Client: The target is holo-[acyl-carrier-protein] synthase from Alphaproteobacteria. Its sequence is: MNIIGTGIDIVDVKRIATILKKKNNFKKRIFSIHEIKQSKNKKKNYHFFAKRFAAKEAFSKALGVGISEGLNFNEIEVFNSSKGKPSIKIRGKSINVVKKVTKKKRIKIFLSLTDESKYAIAMVIIAML

My starting design is a 63-residue minibinder: DDDDEDSLESALGNISRKSDGDVVFVAYRDGDKVVAKVFSKDPELNKKLQAAVKELQEQVNAA

Predicted complex (target, then binder):
Amino acid sequence: MNIIGTGIDIVDVKRIATILKKKNNFKKRIFSIHEIKQSKNKKKNYHFFAKRFAAKEAFSKALGVGISEGLNFNEIEVFNSSKGKPSIKIRGKSINVVKKVTKKKRIKIFLSLTDESKYAIAMVIIAML
Amino acid sequence: DDDDEDSLESALGNISRKSDGDVVFVAYRDGDKVVAKVFSKDPELNKKLQAAVKELQEQVNAA
């Protein structure tokens, strides 16, 4: 299994909170509908949003492309598998961005999420199958 | 009114910029296994990073 790329992001939870309080449009551009729905069970859970933002940023770094190349953060969806482990699913137009960068090769995305009092942390490895 | 694309990219950059300066993260193939390593000078952060990188390495090598 060959490594295509790696990425890490560490997010100050207070900075996420500040942006989400000020501009609801950023929330909808950063998070998928499913992620926003999930957050409604957690009153002002900025750690929830910070972890998902960190995951999207870590994925973007691992892939080597970002918003300027057409990657939409609300299409990089973090979900929990049947075992409760966080995983990344790419949706929408961003699928084509990923296919272009990886030359349509089969890939697997590995994600680790954690946090502490101040920071949310995400690490991503993208491997070619 | 706003240049939404530039404003969004700038705002996202400001959120993540601190994490890039203090952390080293590498992963490489060593034979048929993947080795992943991370380090931060911040002890509390480093404790969380060591646990996360170990879990990530286990995922890759179990796949």

Where does it sit?

Consultant: It covers target strands bearing I8, I10, M123 and I125, and reaches a hydrophobic patch around F26, I30 and F53. Every structure and outcome here is computed, not measured. Each step mutates the parent, the best binder so far.

Client: Binder S16, in the first strand, hydrogen-bonds to target D9. Is S16I a stronger or weaker binder than the parent?

Consultant: Much weaker, by prediction. Isoleucine lies against target F53 and E57. A branched hydrophobic group probably suits this partly charged spot poorly.

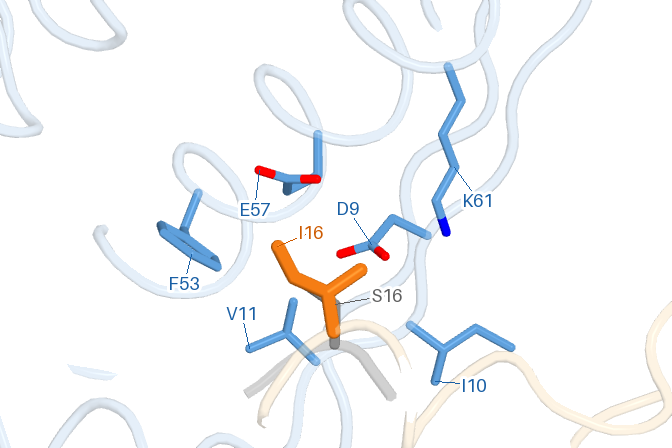
S16I near target D9, F53 and E57, with the old side chain gray, the new one orange and target residues blue. In every panel, a dashed line is a polar contact in that particular model; the discussion ignores those that don't recur across predictions.

Client: In the second helix, A52's backbone bonds to target S112. Does S16K+A52L retain, exceed or fall short of the parent's binding?

Consultant: It retains predicted binding. Lysine forms a salt bridge with target E57, and leucine reaches T114, I121 and M123, without net benefit.

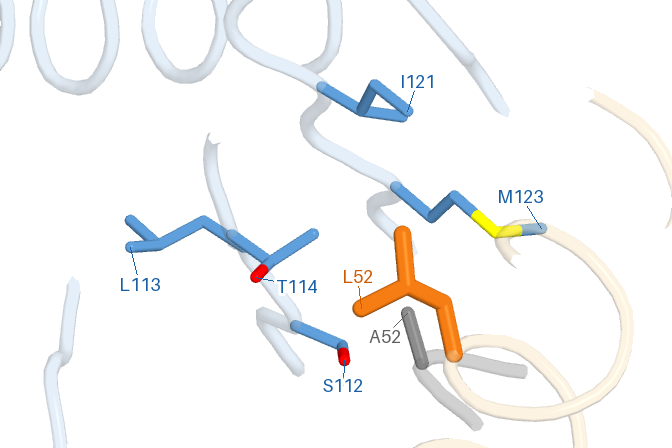
A52L near target S112, T114, I121 and M123.

Client: Second-strand A27 touches target I125, and second-helix L56 nestles among target F110, M123 and I125. Does A27K+L56I make the binder stickier?

Consultant: No, it is predicted to be far less sticky. Isoleucine keeps leucine's partners, but lysine finds none. Charge beside a hydrophobic surface or branching within the helix could be responsible.

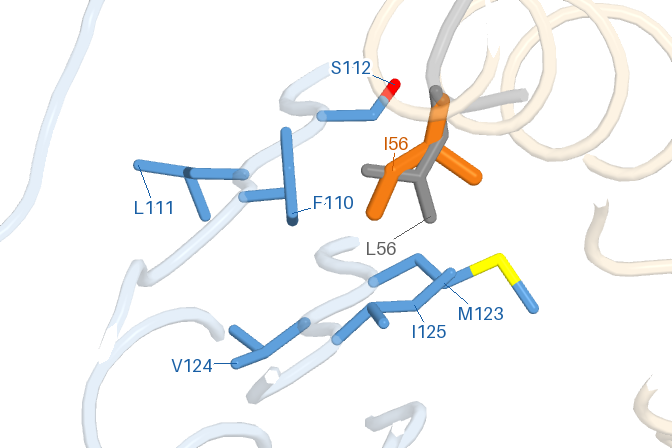
L56I among target F110, M123 and I125.

Client: First-strand D20 pairs with target K61 but sits near like-charged D9. Second-helix K48 contacts target D115 and E116. How does D20V+K48V compare?

Consultant: It probably matches the parent. V20 has no lasting contact, and V48 meets target I121. Relieved repulsion and new packing may offset the lost polar bonds.

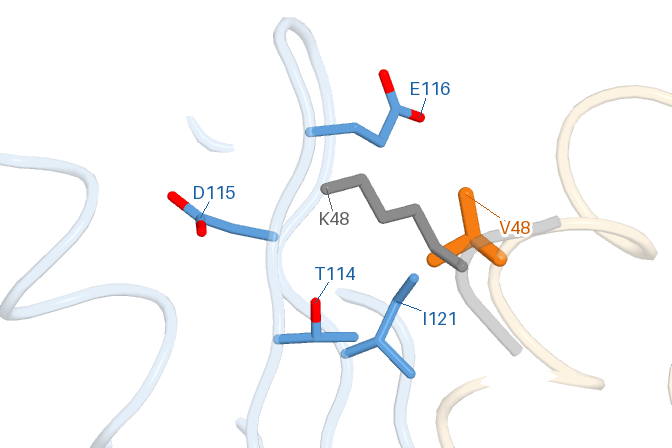
K48V near target D115, E116 and I121.

Client: Second-helix Q59 bonds to target L111's backbone. Is S16K+Q59E stronger or weaker?

Consultant: Neither, in the prediction. The new residues form salt bridges with target E57 and K85, but hydrogen bonds to S112 disappear, perhaps cancelling any gain.

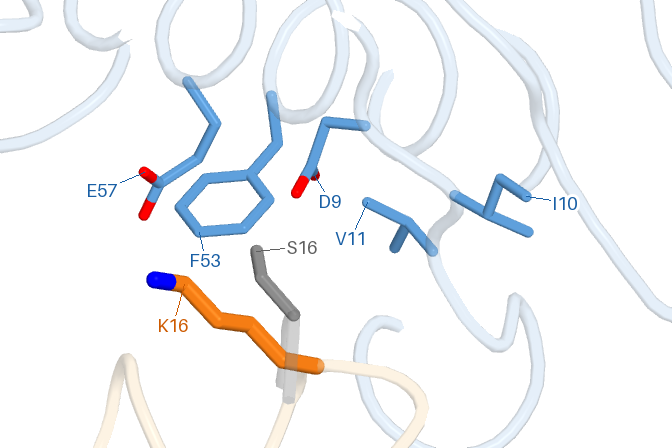
S16K near target D9, F53 and E57.

Client: First-strand K18 rests on target Y119. Does S16K+K18S retain the parent's binding?

Consultant: It is expected to. K16 again pairs with target E57, while S18 only grazes I10 through D12 and R15, suggesting the Y119 contact matters little.

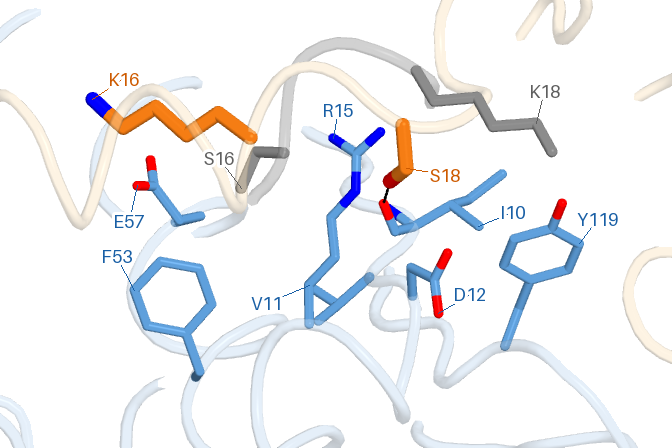
S16K+K18S near target R15, E57 and Y119.

Client: Is S16K alone, replacing the serine bonded to target D9, stickier?

Consultant: No, about equally sticky as modelled. The bridge to target E57 apparently substitutes for the hydrogen bond. Unlike isoleucine, lysine can answer the neighboring charge.

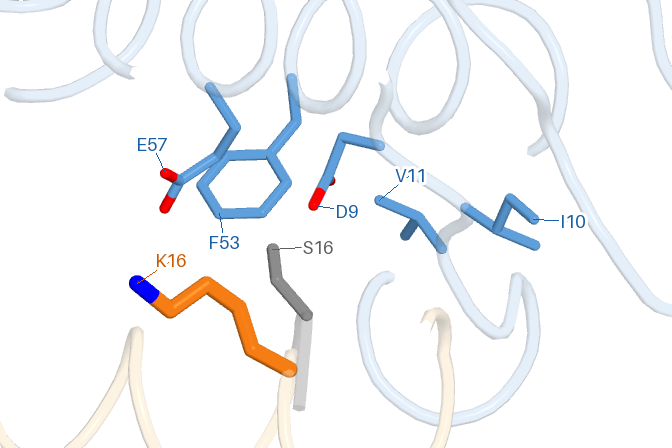
S16K beside target D9 and E57.

Client: Loop residue D4 brushes target R29, and first-helix L8 lies on target F26, R29, I30 and I67. How does D4Q+L8W fare?

Consultant: It probably equals the parent. Glutamine makes no steady contact and tryptophan keeps only target F26, so this patch may contribute little.

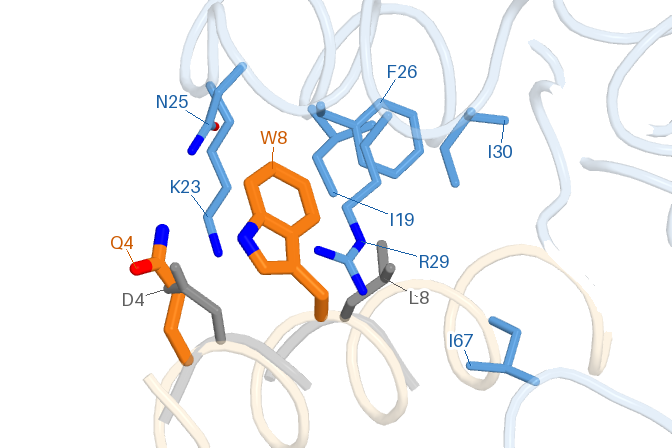
D4Q+L8W near target F26, R29, I30 and I67.

Client: Loop residue L12 contacts target I30, F53, I67 and F73, while first-strand S19 has no regular partner. Is L12D+S19T stronger or weaker?

Consultant: Stronger by prediction, and it becomes the parent. The pose shifts: D12 just skims target N2, T19 skims I8, and the first helix leaves target F26 and R29. Binder G13 and S16 now bond to the backbone of target I3 and T6. Aspartate may disfavor the hydrophobic patch and free this segment to follow the target's strand, though neither mutation is isolated.

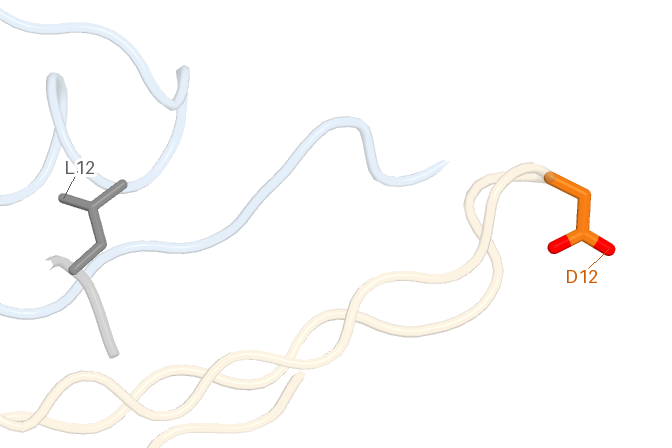
L12D, with the old binder laid onto the new pose.

Client: T19 skims target I8, and third-strand V38 touches target M123. Does T19V+V38A retain, exceed or fall short of this parent?

Consultant: Predicted binding falls short. V19 has no steady contact, and A38 hardly reaches target M123. Lost hydrophobic packing is plausible, but the missing threonine hydroxyl could also matter.

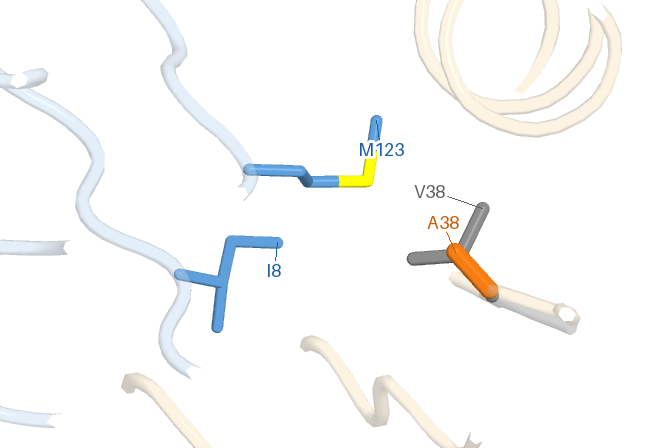
V38A near target I8 and M123.

Client: A52 now contacts target S112 and T114, while second-helix E55 bonds to target K85 and S112. Is A52H+E55K stickier?

Consultant: No, less sticky in the model. Histidine hydrogen-bonds to target S112 and T114, but lysine loses both of glutamate's partners. Repulsion from target K85 may contribute, as may the histidine.

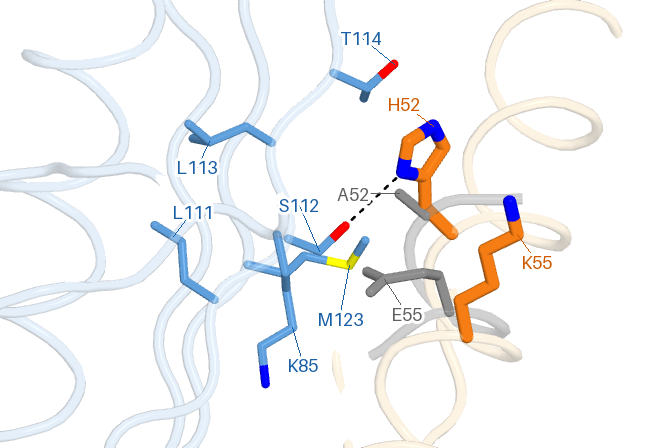
A52H+E55K near target K85, S112 and T114.

Client: L56 still sits among target F110, M123 and I125. How does L56W compare?

Consultant: It probably underperforms by a wide margin. Tryptophan adds contact with target V124 and a bond to L111's backbone, but binder A52 and E55 lose their polar bonds. The large ring may keep the helix from seating closely.

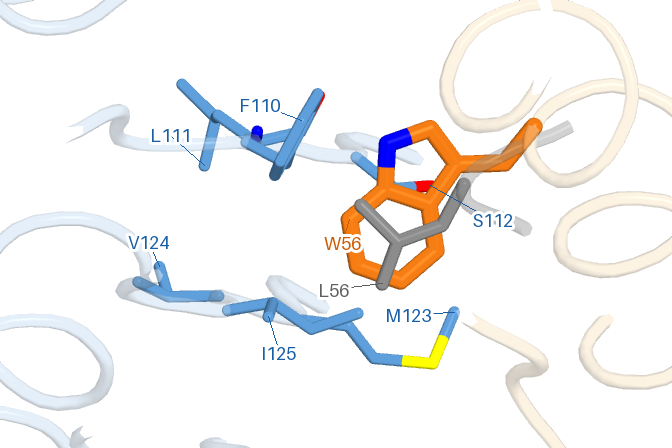
L56W among target F110, L111, M123 and V124.

Client: Second-strand F25 covers target T6 through I8, M123 and I125. Is F25Y stronger or weaker?

Consultant: Weaker, as computed. The hydroxyl bonds to target V124's backbone, but the ring leaves I125, and binder L56 and V60 lose packing too. The pocket seems closely fitted to phenylalanine.

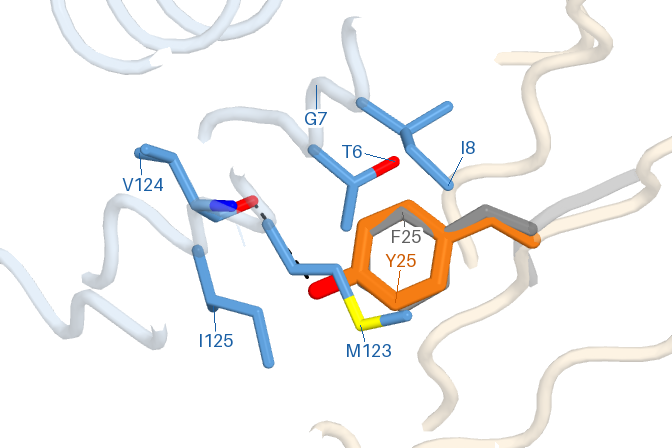
F25Y near target I8, M123, V124 and I125.

Client: In that same pocket, does F25W retain, exceed or fall short of the parent's binding?

Consultant: It is predicted to fall short. Tryptophan also misses target I125, and binder S16 and K18 lose bonds to target T6's backbone. Both larger rings apparently disturb their neighbors.

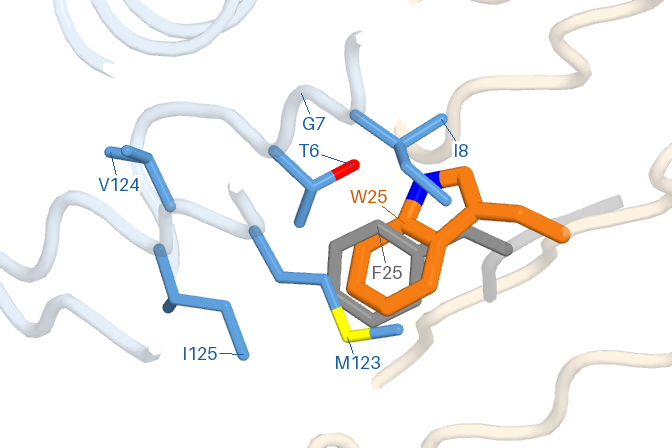
F25W near target T6, I8, M123 and I125.

Client: E55 bonds to target K85 and S112. Does E55Q make the binder stickier?

Consultant: No, predicted stickiness is about equal. Glutamine merely brushes target S112, so those bonds look dispensable, and their loss alone is unlikely to explain A52H+E55K or L56W.

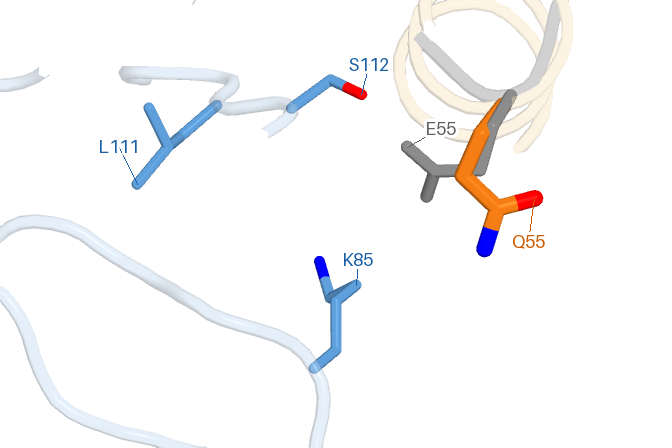
E55Q near target K85 and S112.

Client: First-helix E9 grazes target I4 through T6, and second-helix L45 rests on target I121. How does E9A+L45V fare?

Consultant: It probably underperforms. Alanine makes no steady contact, valine moves to target Y119, and binder G13 and S16 lose their bonds to target I3 and T6. Either mutation might loosen that strand pairing.

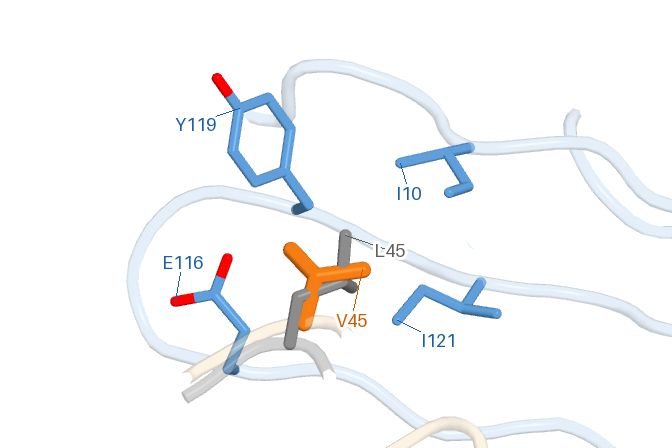
L45V near target Y119 and I121.

Client: K18 now bonds to target T6's backbone. Is K18S stronger or weaker?

Consultant: Stronger by prediction, so it is carried forward. Serine lies against target T6 and G7 and bonds to I8's backbone. Binder R17 gains a bond to target T6, and N14 replaces G13 at target I3. A small side chain probably lets the strands draw closer. The mutation brought no gain alongside S16K in the earlier pose, so context seems to matter.

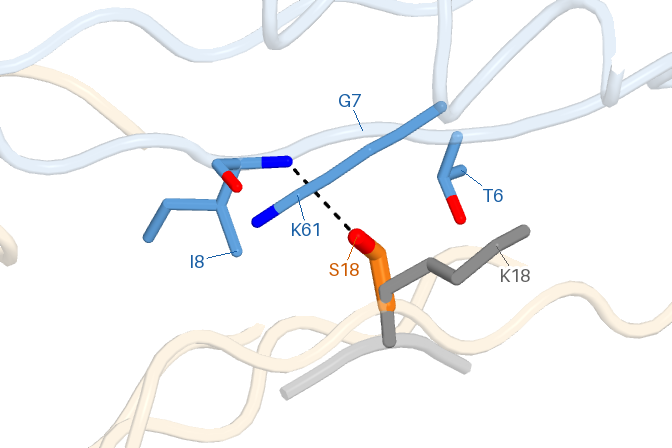
K18S near target T6, G7 and I8.

Client: Which design is best overall?

Consultant: The one carrying L12D+K18S+S19T, predicted to bind far better than the start, with a confidently modelled interface: DDDDEDSLESADGNISRSTDGDVVFVAYRDGDKVVAKVFSKDPELNKKLQAAVKELQEQVNAA

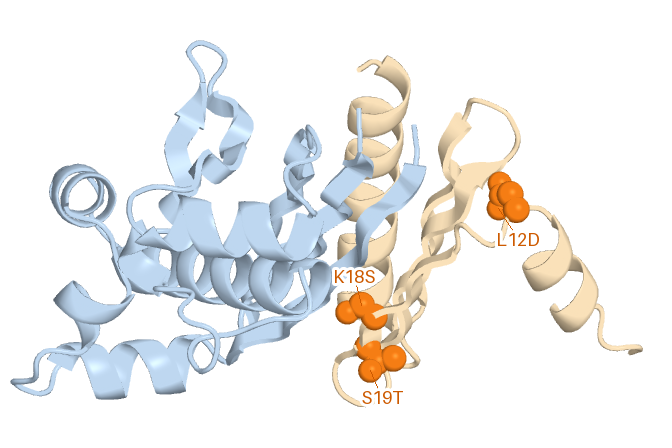
The final complex, target pale blue and binder pale orange, with changed side chains as orange spheres.

Client: What does this target want from a binder?

Consultant: The predictions favor a binder strand running along target I3 through I10, held by hydrogen bonds from N14 through D20, with small polar side chains at 16, 18 and 19. Aspartate at 12 accompanies that pose, and the patch around target F26 appears unnecessary.

They also favor closely fitted hydrophobic groups over target I8, F110, M123 and I125: phenylalanine at binder 25 and leucine at 56, supported by A27, V38 and V60, with L45 on target I121. Position 55 accepts glutamate or glutamine, and added salt bridges bring no predicted gain.

Avoid larger rings at 25, tryptophan at 56 and, at least in the starting pose, isoleucine at 16. Lysine at 27 or 55, isoleucine at 56, histidine at 52 and smaller residues at 38 or 45 are also suspect, though each appears only in a paired mutation.